Mutational analysis of a minibinder against a Stappiaceae immunity MXAN-0049 protein domain-containing protein

The target was an immunity MXAN-0049 protein domain-containing protein from Stappiaceae: MYAGRAVKPQHIPTKVQWSSKRYLPPDIFQSAGLIFVSDAFKDIIERHEPGVHQFFPVEVAFKDGSFARRMYFFNICNRLDTMDRERATAELIKEIAFEPRTGTFVFSRAKIGSAHAWVDKHVHYGQFFSSQVVDDFKRAGLTGLVVQPYAAL

The starting binder was: MKVYKFKALKADAVLARVDDEGDYLRFYLQKINQDDYYKVFKLIEILKAKYEEKGKDISELEKLLDELLKVKNSKELEEVKKKAEKKI

A model of the two together, with the target as the first chain:
């Protein structure tokens, strides 16, 4: 699910029973590598990139099976190669992924273009948001997201 | 400008697909109490907000969030909790 490519709906879960008895799920969470997002989270992404990414409705239940929250399985449908290879010092290992222990990551504005959500083909677990999208999430008070900033030049 | 590599808070959940052919049960269990895990996450978020109000560096708190996303058991969760509590 990290490919940045569309997925077929026939294998997507339609119900998620999460292990809390009392807390609503946050606006974004992941289980087994699948990312689930709230309506508010989806609306922000769709405002920036309407019709680009996949959102499949899921019903989220509490541990006891009672209804908790309507959410969506979120799949990013944009695969890019965005490292600034002149400025970044990290090594590309086996033509697969840049190794963060070997140097720094710097991304290229030109390669990112107008994208707001994408998967970088050469970064392990390389799912990204633009600063505009993250700022909107913060302004809306959405919970559950953890981010690591990088320069894009 | 900045771009943000992102992760989502982990959840222990049972995943299922219900369709015309019946229920397909696909589930993933984590060995961590979800309510305890969420409490530690909320503590770190509160601390980040307080540090930002004071203009303090939040980089150690962001590292703790990354550690939290990697915990595999209750012992590791308790270690992250203790580190977060020292930042109060």
């Amino acid at each position: 699910m990290y490919a940045g490519r569309a997925v077929k709906p026939q294998h997507i879960p339609t119900k998620v029973q999460w292990s809390s008895k009392r807390y609503l799920p946050p606006d974004i969470f992941q289980s087994a590598g699948l990312i689930f997002v709230s309506d508010a989270f989806k609306d922000i992404i769709e405002r920036h990139e309407p019709g680009v990414h996949q959102f499949f409705p899921v019903e989220v239940a509490f541990k006891d099976g009672s209804f908790a929250r309507r959410m969506y399985f979120f799949n990013i449908c944009n695969r890019l190669d965005t490292m600034d290879r002149e400025r970044a010092t990290a090594e590309l290992i086996k033509e697969i992924a840049f190794e963060p222990r070997t140097g720094t990551f710097v991304f290229s504005r030109a390669k990112i273009g107008s994208a707001h959500a994408w998967v970088d083909k050469h970064v392990h677990y390389g799912q990204f948001f633009s600063s505009q999208v993250v700022d909107d999430f913060k302004r809306a008070g959405l919970t559950g997201l953890v981010v690591q900033p990088y320069a894009a030049l | 400008m900045k771009v943000y590599k992102f992760k989502a808070l982990k959840a222990d959940a049972v995943l299922a697909r219900v369709d015309d052919e019946g229920d397909y049960l696909r589930f993933y269990l984590q060995k961590i109490n979800q309510d305890d895990y969420y409490k530690v996450f909320k503590l770190i978020e509160i601390l980040k907000a307080k540090y930002e109000e004071k203009g303090k560096d939040i980089s150690e708190l962001e590292k703790l969030l990354d550690e939290l996303l990697k915990v595999k058991n209750s012992k590791e969760l308790e270690e992250v909790k203790k580190k977060a509590e020292k930042k109060i």

All structures and binding changes were predicted by computation, not measured in the laboratory.

The first mutant introduced K7Y, A8V and F41G into the starting binder, which served as the template. Binder K7 had a backbone hydrogen bond with target V146, A8 lay against target I28, F29 and Q30, and F41 against target G144. Binding was expected to be weaker than the template's, and the mutations were discarded. No reliable pose emerged to show why.

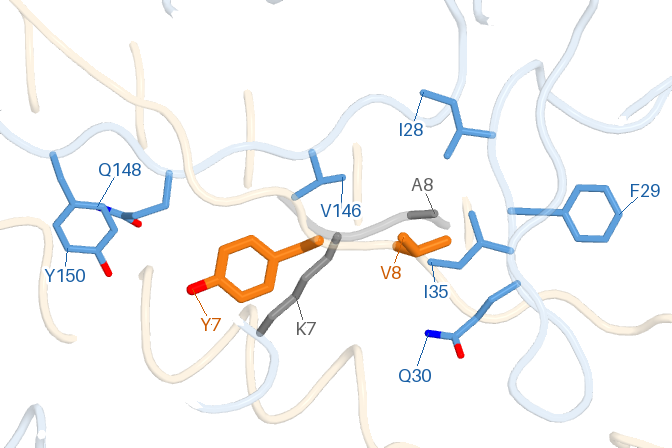
A8V and K7Y near target I28, F29, Q30 and V146, with old side chains gray, new ones orange and target residues blue. Only one of the repeated predictions is pictured each time, with dashes for its possible hydrogen bonds; only those that persist from model to model count as bonds in the text.

Next came M1L, K5E, A11V and F41D. M1 had touched target R109 and A152, A11 target W18 and F29, and F41 target G144, while K5 hydrogen-bonded to the target H124 backbone. The predicted outcome was a large loss of binding, so the template stood. The pose was uncertain, but glutamate could not have replaced lysine as a hydrogen-bond donor, which may have contributed.

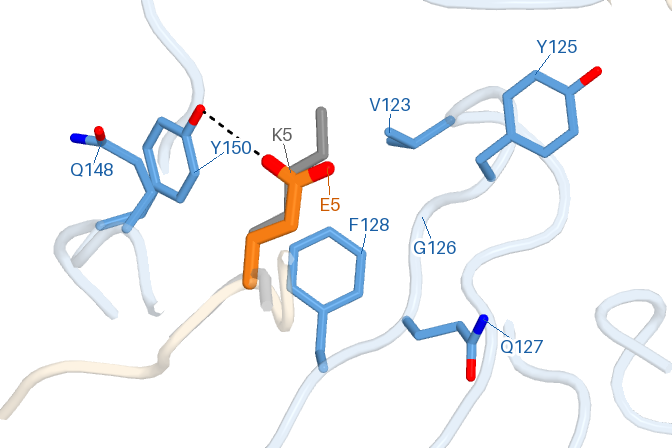
K5E beside target V123, Y125, F128 and Y150.

F6Y, L15A, R17N and Y38K were combined. F6 had nestled among target I76, F128, F129 and L145, and L15 among target P13, V16 and F36. R17 had met target Q10 and H11, and Y38 target Y23 and P26. With these installed, the design was modelled as an inferior binder and dropped. It could not be placed confidently, though shortening L15 plausibly sacrificed hydrophobic packing.

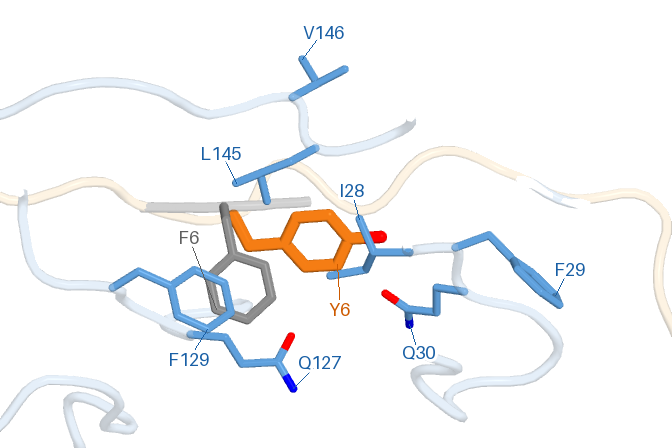
F6Y among target I28, Q127, F129 and L145.

K7Q, Q34V and Y38R replaced residues contacting target V146, S19 and the Y23/P26 pair, respectively. Weaker binding was expected, and the template was retained. Without a dependable pose, the cause remained unknown.

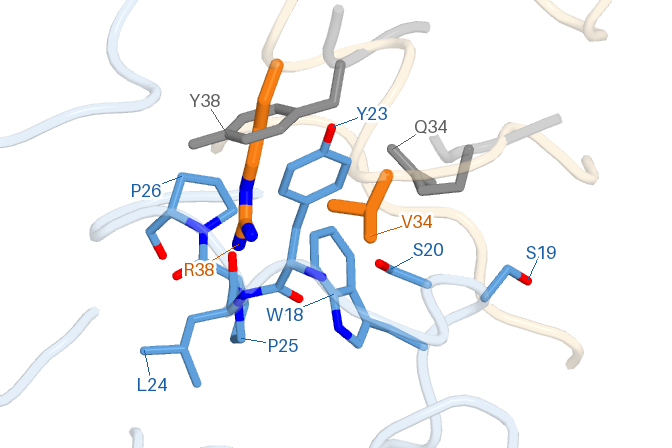
Y38R and Q34V, overlaid on the template pose, near target S19, Y23 and P26.

F6Y was then joined by K2R and R17K. K2 had only grazed target S131, P149 and Y150, whereas F6 packed around target F129 and R17 hydrogen-bonded to the backbone of target P9, Q10 and I12. The computed outcome was a loss of binding, and nothing was kept. New contacts were unresolved; lysine may have lacked arginine's ability to bridge several carbonyls.

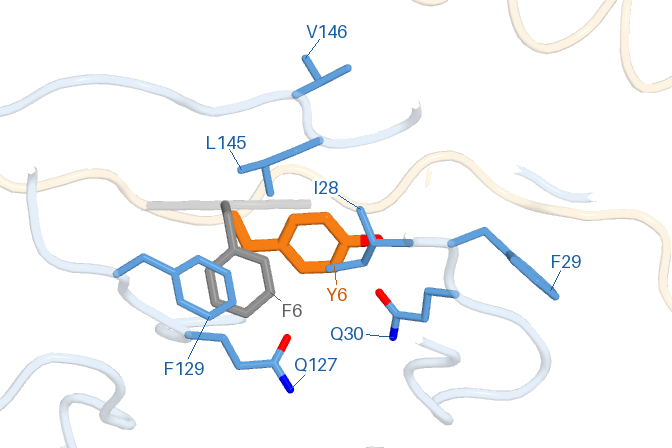
F6Y near target F29, Q127, F129 and L145.

A13L, E45K and L69I followed. A13 had rested on target W18 and L69 on target V146, while E45 brushed target G144. This mutant was predicted to be an inferior binder and set aside, with no trustworthy contacts to explain the result.

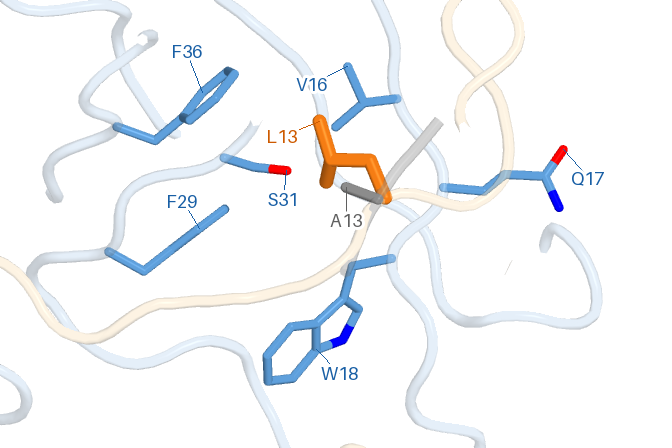
A13L beside target V16, W18, F29 and S31.

Another mutant carried Y4R, L9F and V14F. Y4 had packed against target S131, V134, V147 and P149. Backbone hydrogen bonds had linked L9 to target Q30 and G144, and V14 to target Q17. Its expected binding was weaker, leaving the template unchanged. The pose was unreliable, but arginine's charge possibly suited Y4's largely nonpolar surroundings poorly.

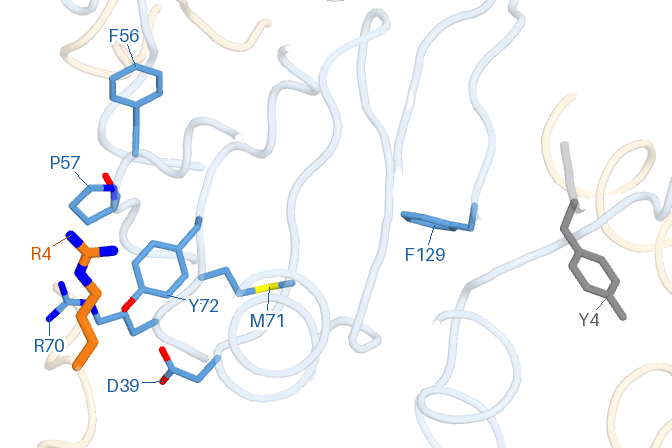
Y4R, overlaid on the template pose, with target D39, F56, Y72 and F129.

K2H, F6Y, R17P and F41E altered residues lying near target P149, F129, H11 and G144, respectively. The result was a predicted loss of binding, and the mutant was rejected. No convincing pose was found. Tyrosine's hydroxyl may have been unwelcome in F6's hydrophobic site, although accompanying mutations obscured its effect each time.

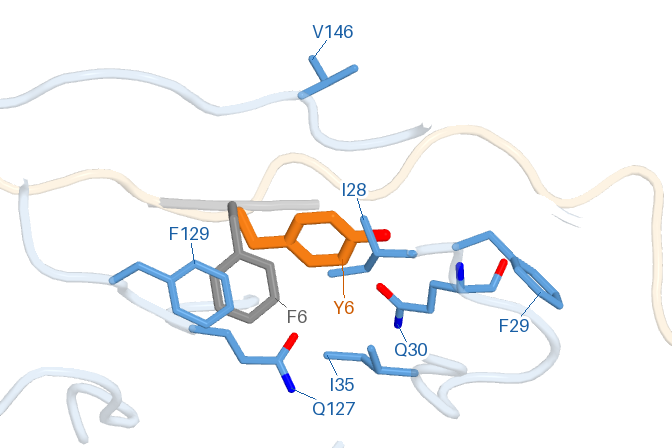
F6Y with target I28, I35, Q127 and F129.

V3I, F6K, A8Y and Y38K came next. V3 had sat among target F107, W118, Y150 and A152, while F6, A8 and Y38 touched target F129, F29 and Y23, respectively. So modified, the design was modelled as a far inferior binder and discarded. Its placement was uncertain; burying a charge at position 6 and crowding position 8 were both plausible causes.

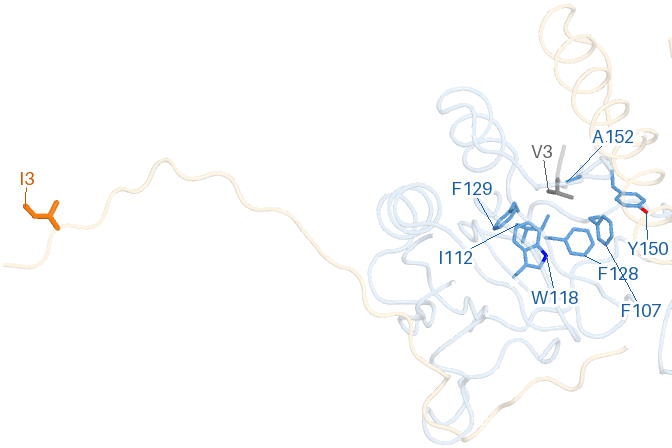
V3I, overlaid on the template pose, among target F107, W118 and Y150.

K7I, A16T and R17S changed residues hydrogen-bonded to the target backbone: K7 at V146, A16 at T14 and K15, and R17 at P9, Q10 and I12. Binding was expected to fall below that of the template, which was kept. Contacts could not be assigned, though serine was probably too short to reproduce arginine's bonds.

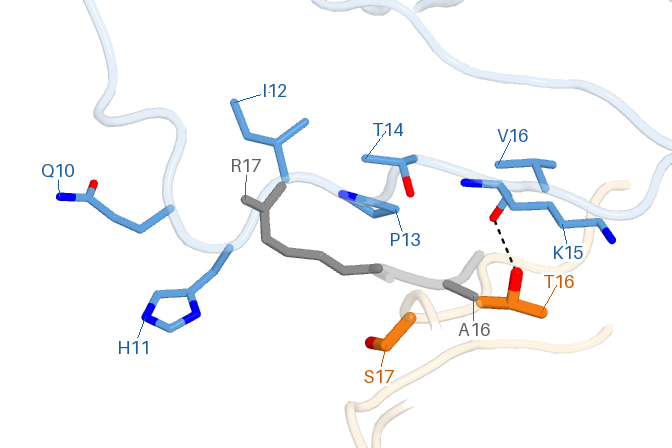
R17S and A16T alongside target Q10 through V16.

F6L was tested with Y28H and L65F. F6 had packed against target F128, F129 and L145, L65 skimmed target V146, and Y28 had no consistent partner. The calculations gave a loss of binding, and the template remained. No firm pose resulted, but failures with tyrosine, lysine and leucine were consistent with position 6 preferring a nonpolar aromatic ring.

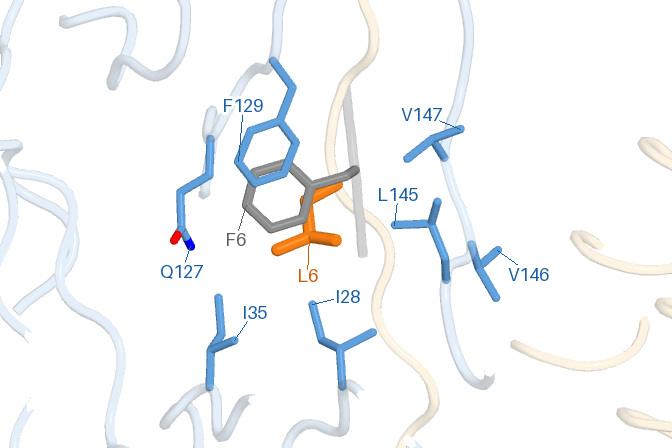
F6L among target I28, I35, F129 and L145.

K7S, A8G and L9K altered consecutive residues of the binder's first strand. K7 had paired through its backbone with target V146, and L9 with target Q30 and G144, while A8 pressed on target I28, F29 and Q30. With these installed, the design was predicted to be a far superior binder and became the template.

The backbone pairing survived, and both the S7 side chain and the G8 backbone hydrogen-bonded to target Q30. The pose shifted: binder F6, Y24 and D35 gained contacts with target F74, K15 and A32, respectively, while the binder's A11 to A13 loop lost some with target W18, S19 and S31. Removing A8's methyl group may have let the strand settle differently, consistent with the poorer valine and tyrosine mutants, but no mutation was isolated.

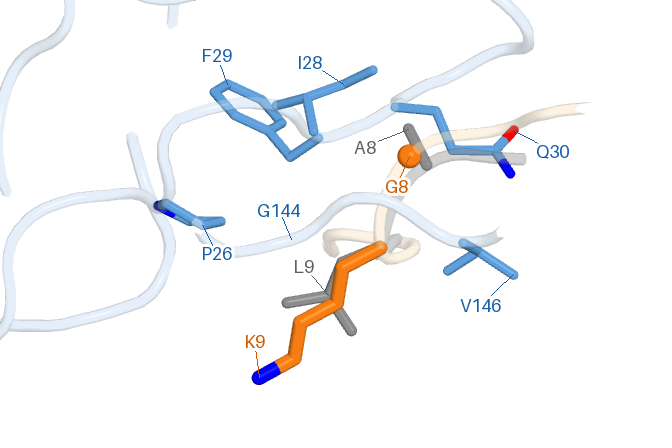
L9K and A8G near target I28, F29, Q30 and G144.

This template received A13I, Y37K and L65M. A13 had lightly touched target V16, Q17 and S31, while Y37 hydrogen-bonded to target H11 and L65 packed against it. Much weaker binding was expected, and the mutations were dropped. I13 packed against target V16, W18, F29 and S31, and M65 still met target H11, but K37 had no stable contact. Binder L15 also lost target P13 and F36, and S7 its bond to target Q30, suggesting that the new packing did not repay these losses.

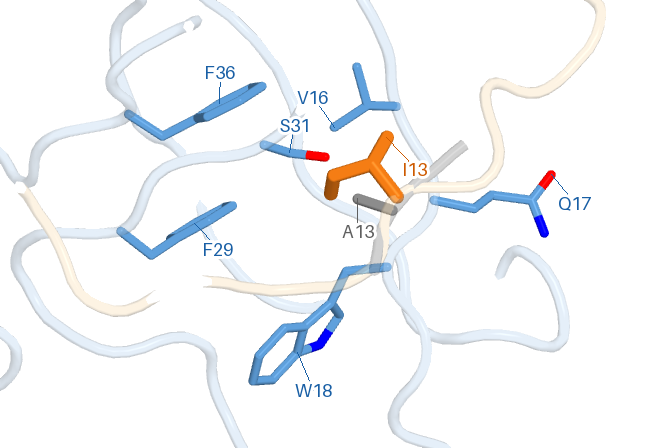
A13I among target V16, W18, F29 and S31.

V3A, A16P, R17E and V18T were introduced together. V3 had occupied the target's aromatic patch around W118, A16 paired with target T14 and K15, R17 touched target H11, and V18 grazed target T14. The modelled outcome was a loss of binding, so the template stayed. A3 lost packing against target Y150 and A152 but met target F128. E17 formed a backbone bond with target K15, which T18 only brushed. P16 lost its backbone bonds, probably because proline has no amide hydrogen to donate.

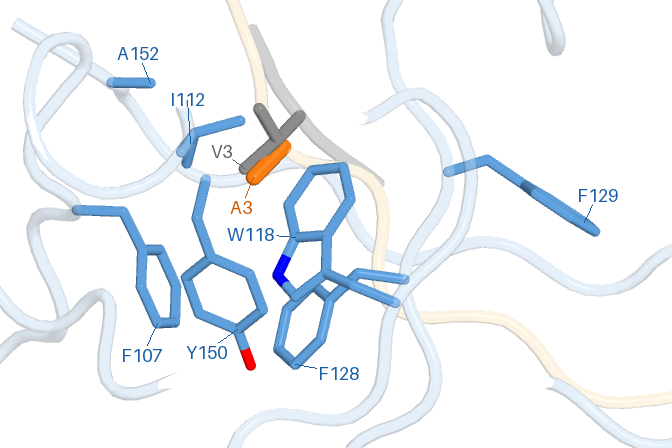
V3A among target F107, W118, F128 and Y150.

A16I was combined with K42M, K50E and K54E. A16 had bonded to the backbone of target T14 and K15, K42 lay on target Y2, K50 skimmed target R79, and K54 had no lasting contact. This design was computed to be a superior binder and became the template. I16 kept the backbone bonds and added packing against target K15, binder K5 gained contact with target V123, and M42 and E50 retained their predecessors' partners. Extra packing may have helped, as may a more acidic helix near target R79, although E54 made no steady contact and the contributions were not separated.

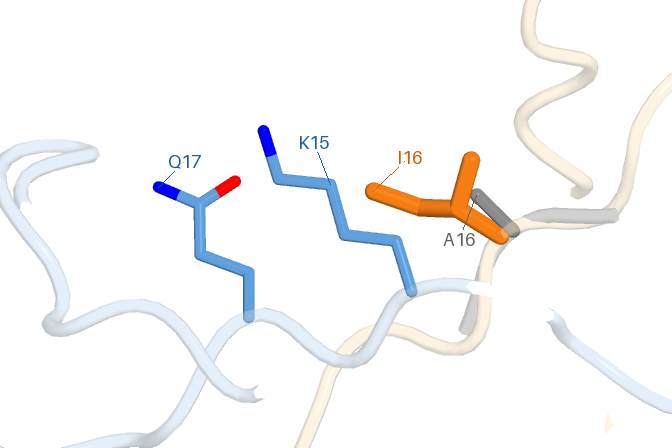
A16I beside target K15 and Q17.

A13H, D35R and E62Q were then made. The A13 backbone had hydrogen-bonded to target S31, D35 touched target A32, and E62 formed a salt bridge with target K8. Expected binding was weaker than the template's, and the mutant was rejected. R35 still met target A32, but H13 merely grazed target S19, and Q62 target K8. Losing the salt bridge and hydrogen bond likely contributed.

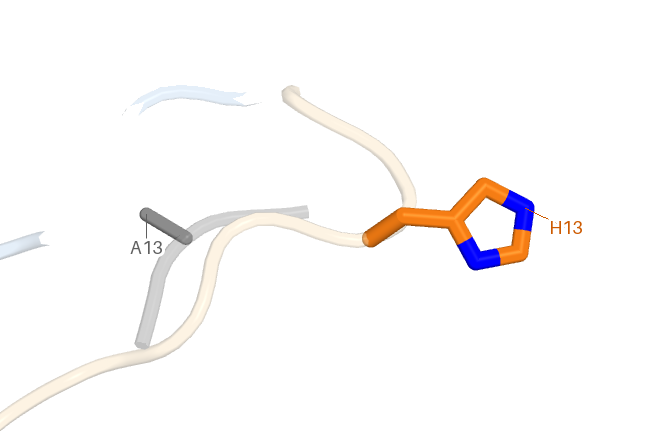
A13H, with the previous binder overlaid on the new pose.

The best design carried K7S, A8G, L9K, A16I, K42M, K50E and K54E, had a confidently modelled interface, and was predicted to bind far better than the starting binder: MKVYKFSGKKADAVLIRVDDEGDYLRFYLQKINQDDYYKVFMLIEILKAEYEEEGKDISELEKLLDELLKVKNSKELEEVKKKAEKKI

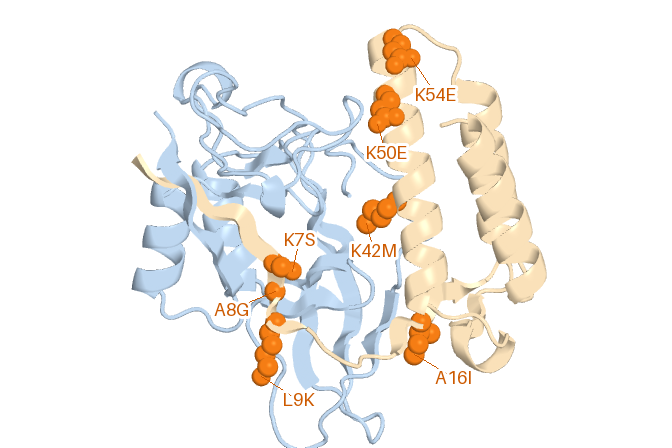
The final complex, with the target pale blue, the binder pale orange and side chains differing from the start as orange spheres.

Overall, the predictions favored two binder strands paired with the target backbone, the first along target V146 to A152 and Q127 to F129, the second along target T14 to Q17. Hydrophobic side chains anchored them: V3 against target F107 and W118, Y4 against target V134 and V147, F6 among target F74, I76 and F129, L15 against target P13 and F36, and I16 against target K15. Binder K5 supplied a donor to the target H124 backbone, and the favored design had small residues at positions 7, 8 and 13.

In the final pose, the binder's helices covered the target's N-terminal segment. Aromatic and aliphatic residues (Y37, Y38, F41, L65, L68 and L69) surrounded target H11, while acidic E52, E53 and E62 formed salt bridges among target R5, K8, R79 and K121. With the caveat that mutations always came in groups, the predictions disfavored replacing F6, enlarging positions 8 or 13, putting proline in the second strand, reversing K5's charge, neutralizing E62, and exchanging interface aromatics for charged residues.